User: The target is an ACT domain protein from Planctomycetota. Where does my minibinder sit on it?

Target: MSFKMQRVHLFHAEVEDKPGGTAAKLKKLAEAGAHLEYVYSQRSLTKAGVGDLYVAPLHGNGELAAARAVGLHEVSEPIVMRVEGDDKAGLGGRVTQAWEMAGINLHGLVMSVVGGKFIGYATFDSVADANKAATILAELGTA

Starting binder: SLKDKEYKQVVKIERKNGKYHVTAEFILIDKDGGEYVLVSFEKENASSSDLFSSAEKLLEKFKEQ

The two are predicted to dock like this:
């Protein structure tokens, strides 16, 4: 019972590539009560002067309305999975090793450990890889 | 000792150009919620599991001080 892994409902907006372009949106979400765990931004690869902002999670009608008001909409890519559980020594190494041995290429992973608990956000190349990773993690938790 | 204090460990891995880059931080959390990075480490490797294991080992060694 040590692990939960689930597909993230990810939200995206284009932002101006300038100081303050992201901050105002994040402030609006916080005012609506959002407690974001995943915030990722990058310069657009295709549009000059534009950035991409990704955030999660958002819960309930108040937070979703605030998100829409600042141009955030749910997207199906990139494929992000949230992982949570009780922390044990070497767990991150074992999880990534199991995925690597199964031929799954992570695009990225962020794991935070506080008070004996961890939360991670893993990015995969495809839904198929993400689903396979979830199955492997479930099997690892029962071993 | 750090065992008696609240702390946060953050490991981030990102794939770039066929290699993985890791950033690992050991962060002390004070009573007011302030966060202070005590240790930071960066490395690259072709293997994500080797890199993650190395980062975890370093953070555990620091914690044992």
């Amino acid at each position: 019972m040590s692990f939960k892994m689930q597909r993230v409902h990810l939200f995206h907006a284009e932002v101006e590539d300038k100081p303050g372009g992201t901050a105002a949106k994040l402030k609006k979400l916080a005012e609506a009560g959002a407690h974001l765990e995943y915030v990722y931004s990058q310069r657009s690869l295709t549009k000059a002067g534009v950035g991409d902002l990704y955030v999660a999670p958002l819960h309930g009608n108040g937070e979703l309305a605030a998100a829409r008001a600042v141009g955030l909409h749910e997207v199906s890519e990139p494929i992000v999975m949230r992982v949570e559980g009780d922390d044990k020594a070497g767990l991150g190494g074992r999880v990534t090793q199991a995925w690597e041995m199964a031929g799954i290429n992570l695009h990225g992973l962020v794991m935070s450990v506080v008070g004996g608990k961890f939360i991670g956000y893993a990015t995969f190349d495809s839904v198929a890889d993400a689903n396979k990773a979830a199955t492997i993690l479930a099997e690892l938790g029962t071993a | 000792s750090l065992k008696d204090k609240e702390y946060k460990q953050v490991v981030k891995i990102e794939r770039k150009n066929g290699k993985y880059h890791v950033t690992a931080e050991f962060i002390l959390i004070d009573k007011d919620g302030g966060e202070y990075v005590l240790v930071s480490f960066e490395k690259e490797n072709a293997s994500s599991s080797d890199l993650f294991s190395s980062a975890e080992k370093l953070l555990e060694k620091f914690k044992e001080q």

Reply: The binder's first strand pairs with the target strand running from H107 to V114, while its helix lies against target residues G90 to E100. Structures and outcomes here are all computed, with nothing measured in a lab. Each variant is compared with the template, the best binder so far.

User: What does K5R+S48A do?

Reply: Loop residue K5 has no steady contact, and S48, on the helix, grazes target T96, E100 and L106. The pair gives a predicted gain and becomes the template. R5 still has no partner, and A48 grazes only target T96 and E100. The contacts don't explain the gain, though alanine may steady the helix.

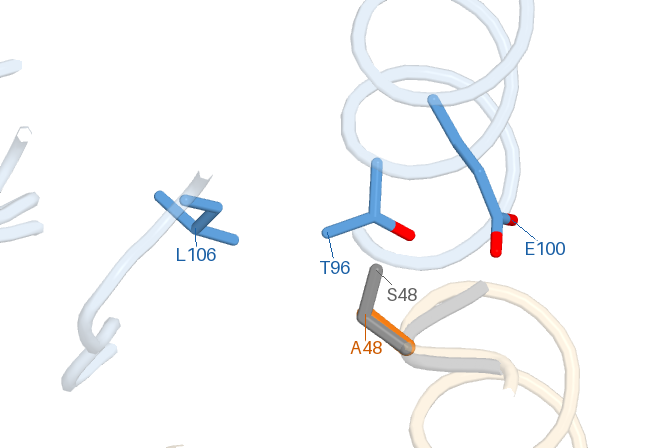
S48A near target T96, E100 and L106, with the old side chain gray, the new one orange and target residues blue. Here and below, any dashes link polar atoms that lie close in one sampled model; the text follows the consensus of the predictions, so the two can differ.

User: And Q9R+V11I+I13L, along the first strand?

Reply: Q9, V11 and I13 form backbone hydrogen bonds with target V113, M111 and L109, respectively. The prediction is essentially unchanged, so the template stays. Those bonds persist, as backbone pairing often can with different side chains. R9 adds a salt bridge to target D87 and binder E14 bonds to target Y40, while binder F52 loses target G93. The effects may offset each other.

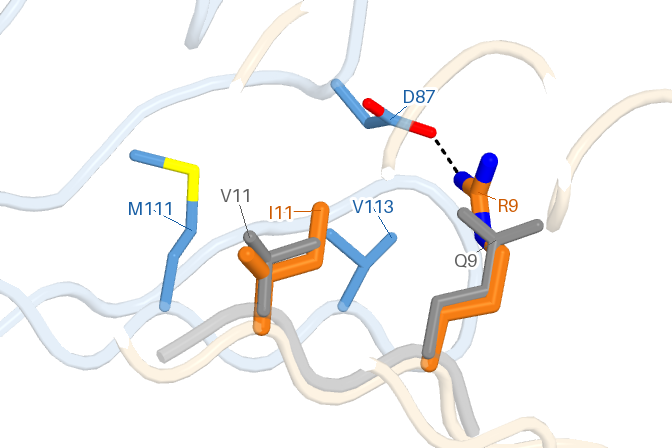
Q9R+V11I beside target D87, M111 and V113.

User: What about I13Q+E14R+R15E?

Reply: On the same strand, I13 pairs with target L109, and E14 brushes target Y40, H107 and G108. R15 hydrogen-bonds to target L106 and H107 and forms a salt bridge with target D125. A large predicted loss follows, with no reliable placement of the binder. Glutamate at 15 plausibly repels target D125, but the other edits may contribute.

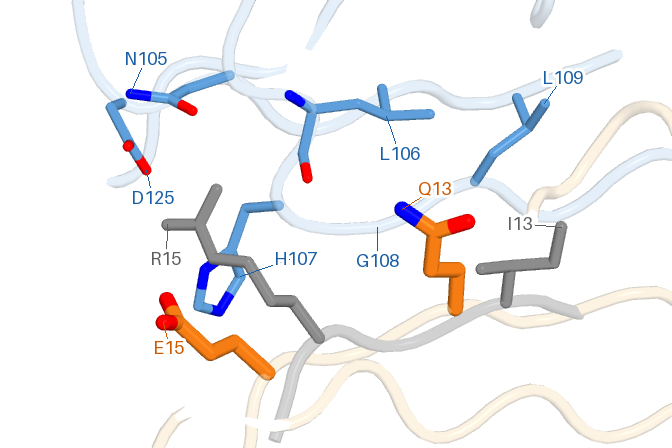
I13Q+R15E laid onto the template's pose, near target L106, H107, L109 and D125.

User: How does K12D+S47R+S49L fare?

Reply: Strand residue K12 rests on target V110. Loop residue S47 and helix residue S49 both hydrogen-bond to target E100, and S49 also sits against target T96 and Q97. The predicted loss is large, and the binding position becomes uncertain. Removing both hydroxyls that hold the target's glutamate is a likely cause.

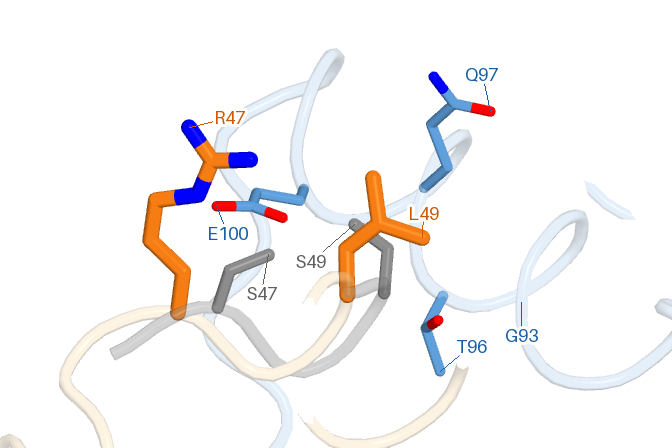
S47R+S49L with target G93, T96, Q97 and E100.

User: What happens with Q9Y+S49K?

Reply: Q9 pairs with target V113, and S49 meets target T96, Q97 and E100. This too is a large predicted loss, without a dependable pose. Lysine could complement target E100 in charge, but it may be too long for a spot so close to the target helix. The tyrosine's share is unknown.

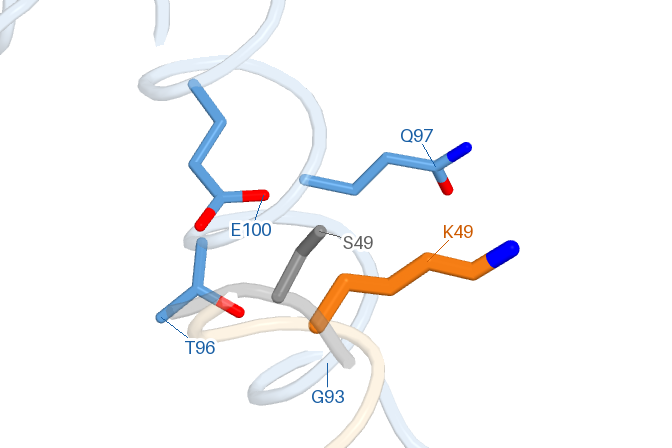
S49K facing target G93, T96, Q97 and E100.

User: And Y20E+A46S+S49R?

Reply: Y20, on the second strand, lies against target L106 and bonds to its backbone. Loop residue A46 has no steady partner, while S49 bonds to target E100. The variant shows a large predicted loss and no settled binding position. Glutamate gives up the aromatic surface at 20, and arginine may crowd position 49; either could be responsible.

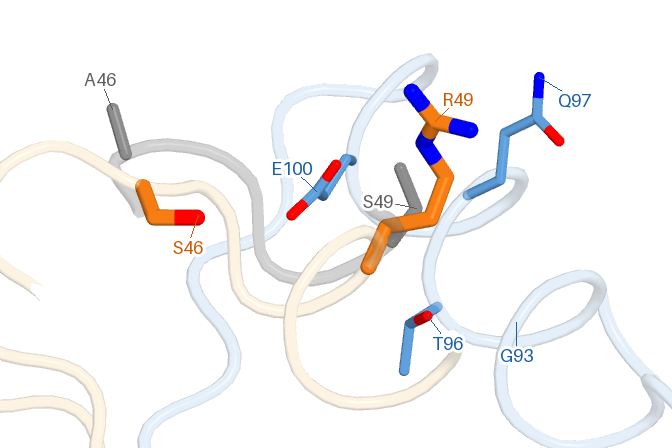
A46S+S49R with target G93, T96, Q97 and E100.

User: What comes of V11I+K12T+F52M?

Reply: V11 pairs with target M111, K12 rests on target V110, and helix residue F52 covers target G92, G93, T96, L109 and M111. Together the edits bring a predicted gain and are carried forward. I11 keeps the backbone bond, T12 only skims target L109 and V110, and M52 covers the same patch except for T96. Flexible methionine may fit better between the target's helix and strand, although its effect isn't isolated.

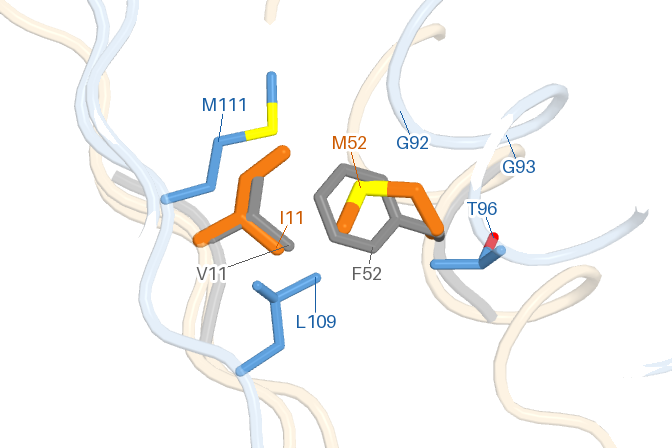
V11I+F52M against target G92, G93, T96, L109 and M111.

User: How about Y7D+V10Y+K63Y?

Reply: On the first strand, Y7 lightly touches target V113 and V114, and V10 skims target V110 to S112. Helix residue K63 has no lasting contact. The result is a large predicted loss. Y10 now presses on target V110 and S112, while contacts at 7 and 63 are unchanged. That doesn't explain the loss, though aspartate, a poor strand former, might weaken the binder's fold.

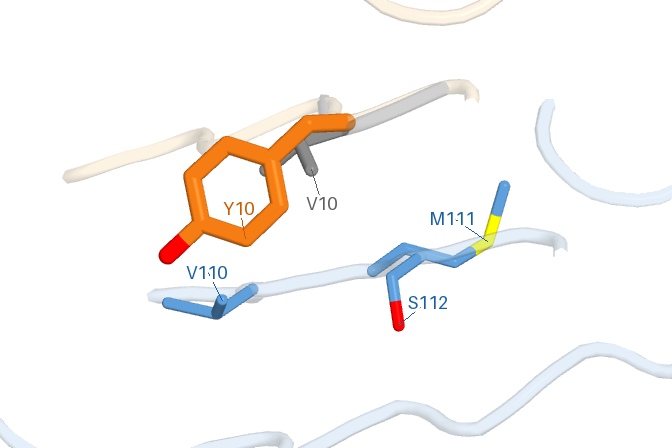
V10Y beside target V110, M111 and S112.

User: What does Q9R+A46K do?

Reply: Q9 has just its backbone bond to target V113, and A46 has no steady contact. A predicted gain makes this the new template. R9 keeps the bond, lies against target V113 and forms a salt bridge with target D87, while K46 finds no partner. Binder E6 now meets target V114, and binder E60 sits near the like-charged D87. The bridge plausibly helps, but it also appeared in the earlier neutral variant, so the accompanying edits may matter.

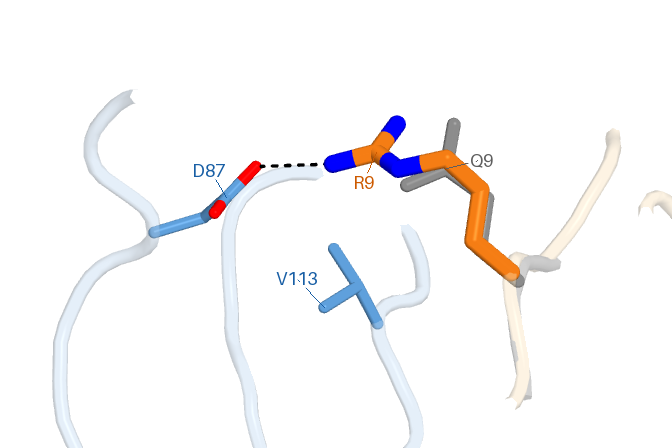
Q9R with target D87 and V113.

User: And T12W+A48S+E56K?

Reply: T12 skims target L109 and V110, and A48 grazes target T96 and E100. Helix residue E56 sits against target G90 and G92 and bonds to the backbone of target G92 and G93. The predicted loss is large, leaving no trustworthy pose. Backbone NH groups at the start of a helix suit a carboxylate, so lysine is probably a poor substitute, though the other edits could also hurt.

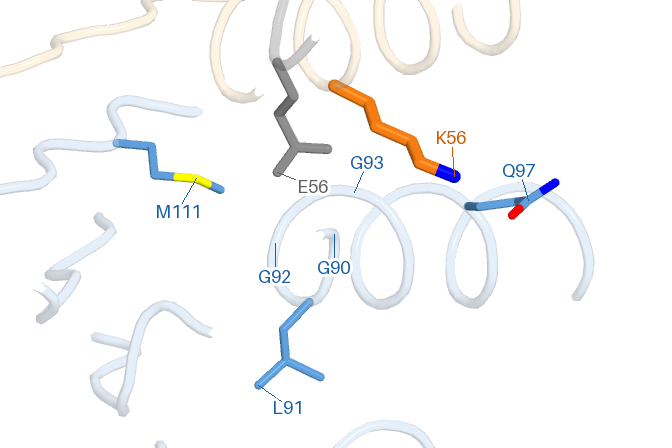
E56K near target G90, L91, G92 and G93.

User: What about I13Y+E56T+E60L?

Reply: I13 pairs with target L109, E56 caps the target helix at G92 and G93, and helix residue E60 lies near target D87. Again there is a large predicted loss, and the binder cannot be placed reliably. Threonine may be too short to cap that helix, or tyrosine too bulky at 13, outweighing any relief of charge repulsion at 60.

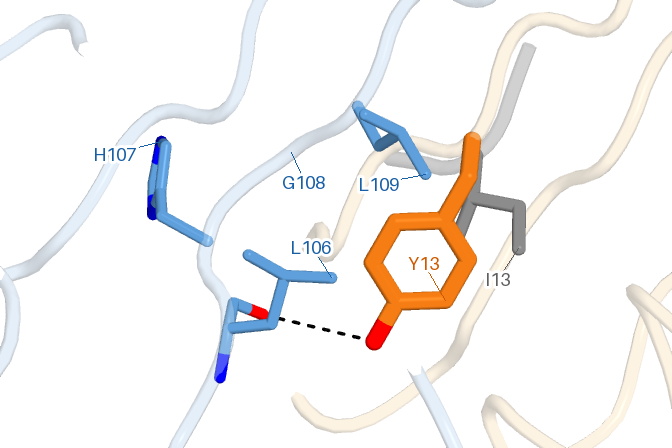
I13Y alongside target L106, H107, G108 and L109.

User: How does R9L+D30G compare?

Reply: R9 engages target D87 and V113, whereas D30, on the second strand, has no steady contact. It comes out as a predicted loss. L9 keeps both the bond and the packing with target V113, but the salt bridge goes, as does binder E6's contact with target V114. This suggests that the charge is useful, though G30, also without a partner, could loosen its strand.

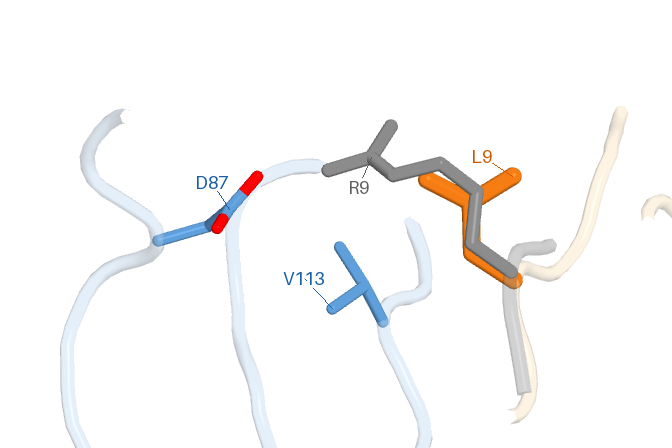
R9L next to target D87 and V113.

User: What happens with I13V+S49I?

Reply: I13 pairs with target L109, and S49 nestles against target T96 and Q97 while bonding to target E100. The prediction is a large loss with no clear pose. Valine is a modest change, so suspicion falls on the branched, nonpolar isoleucine at 49. Every replacement of S49 accompanies a large loss, although none occurs alone.

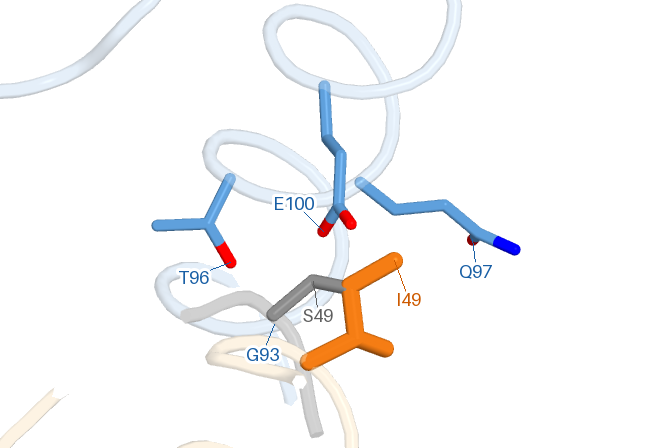
S49I with target G93, T96, Q97 and E100.

User: And R15H+S47Y+M52Y?

Reply: R15 bonds to target N105, L106, H107 and D125, and S47 to target E100. In this template, M52 covers target G92, G93, T96, L109 and M111. These edits produce a large predicted loss. H15 still reaches target N105 and H107 but loses L106 and the D125 salt bridge. Y47 merely brushes target E100, Y52 loses target T96, and binder E56 lets go of target G92. Several weakened anchors probably add up.

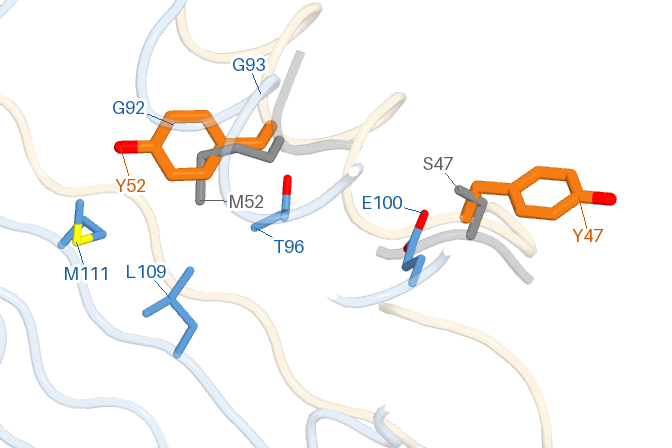
S47Y+M52Y among target G92, G93, T96, E100, L109 and M111.

User: What does R9Q+M52F give?

Reply: R9 holds target D87 and V113, and M52 spans the patch between the target's helix and strand. Restoring both starting residues causes a large predicted loss. Q9 retains only its backbone bond, and binder E6 leaves target V114, while F52 touches the same residues as methionine. The missing salt bridge probably contributes. Since the loss exceeds that of R9L+D30G, packing at 9 or fit at 52 may matter too.

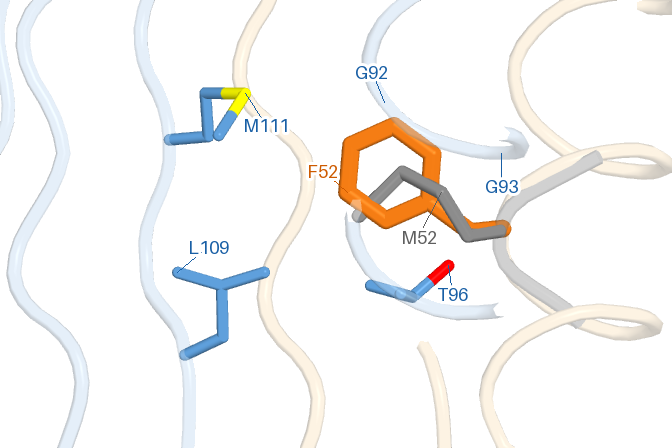
M52F against target G92, G93, T96, L109 and M111.

User: How about I11L+E60D?

Reply: I11 pairs with target M111, and E60 lies near target D87. The outcome is a predicted loss. L11 keeps the backbone bond, D60 avoids the like-charge approach and binder T12 settles on target V110, but binder M52 loses target T96. Leucine may support the strand less well than beta-branched isoleucine, though the two edits cannot be separated.

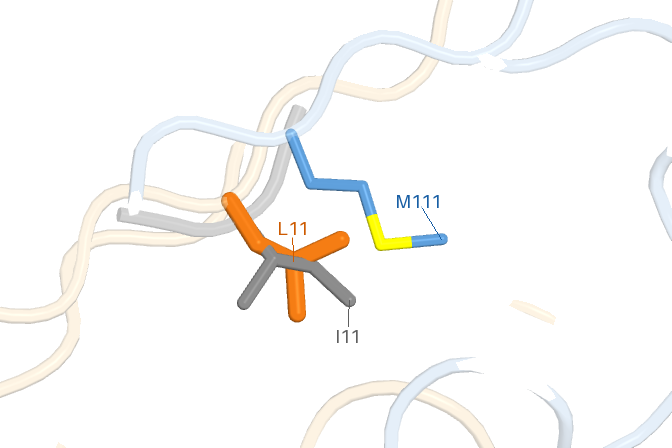
I11L beside target M111.

User: And E25N+V39F+S40Q?

Reply: E25 is on the binder's second strand, V39 and S40 are on its third, and none steadily touches the target. The variant yields a predicted gain and becomes the template. The new residues also lack target contacts, but binder E14 now bonds to target Y40, and binder E60 is no longer close to target D87. An indirect adjustment of the fold is possible, with no single edit clearly responsible.

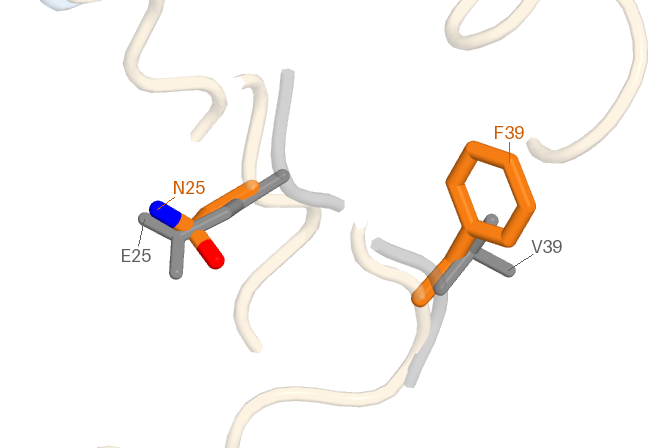
E25N+V39F, with no target residue near enough to draw.

User: Which design is best overall, and what does this target want from a binder?

Reply: That latest template is best, with a confidently modelled interface and a large predicted gain over the start. It carries K5R+Q9R+V11I+K12T+E25N+V39F+S40Q+A46K+S48A+F52M.

Final binder: SLKDREYKRVITIERKNGKYHVTANFILIDKDGGEYVLFQFEKENKSASDLMSSAEKLLEKFKEQ

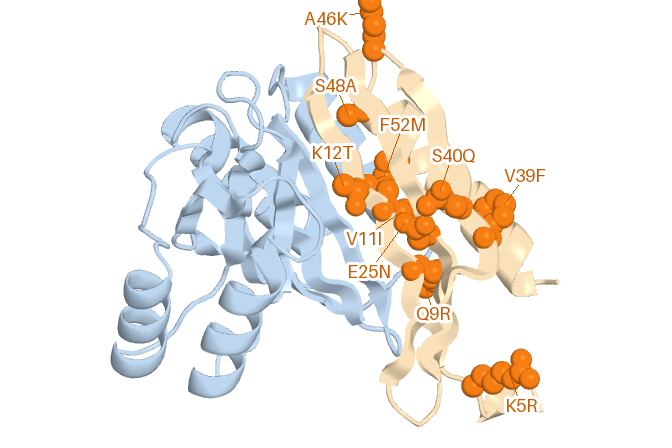
The final complex, with the target pale blue, the binder pale orange and side chains that differ from the start as orange spheres.

The predictions favor a binder strand whose positions 9, 11, 13 and 15 pair with target V113, M111, L109 and H107. Arginines at 9 and 15 reach target D87 and D125, with isoleucines at 11 and 13 between them, and binder Y20 adds a ring against target L106.

Against the target helix, they favor small hydroxyl side chains at 47 and 49 for target E100, a flexible hydrophobic methionine at 52, and glutamate at 56 for the backbone of target G92 and G93. They disfavor bulk at 47 or 49, removing either arginine, and replacing the carboxylate at 56. Because the edits come in groups, each of these single-position preferences remains an inference.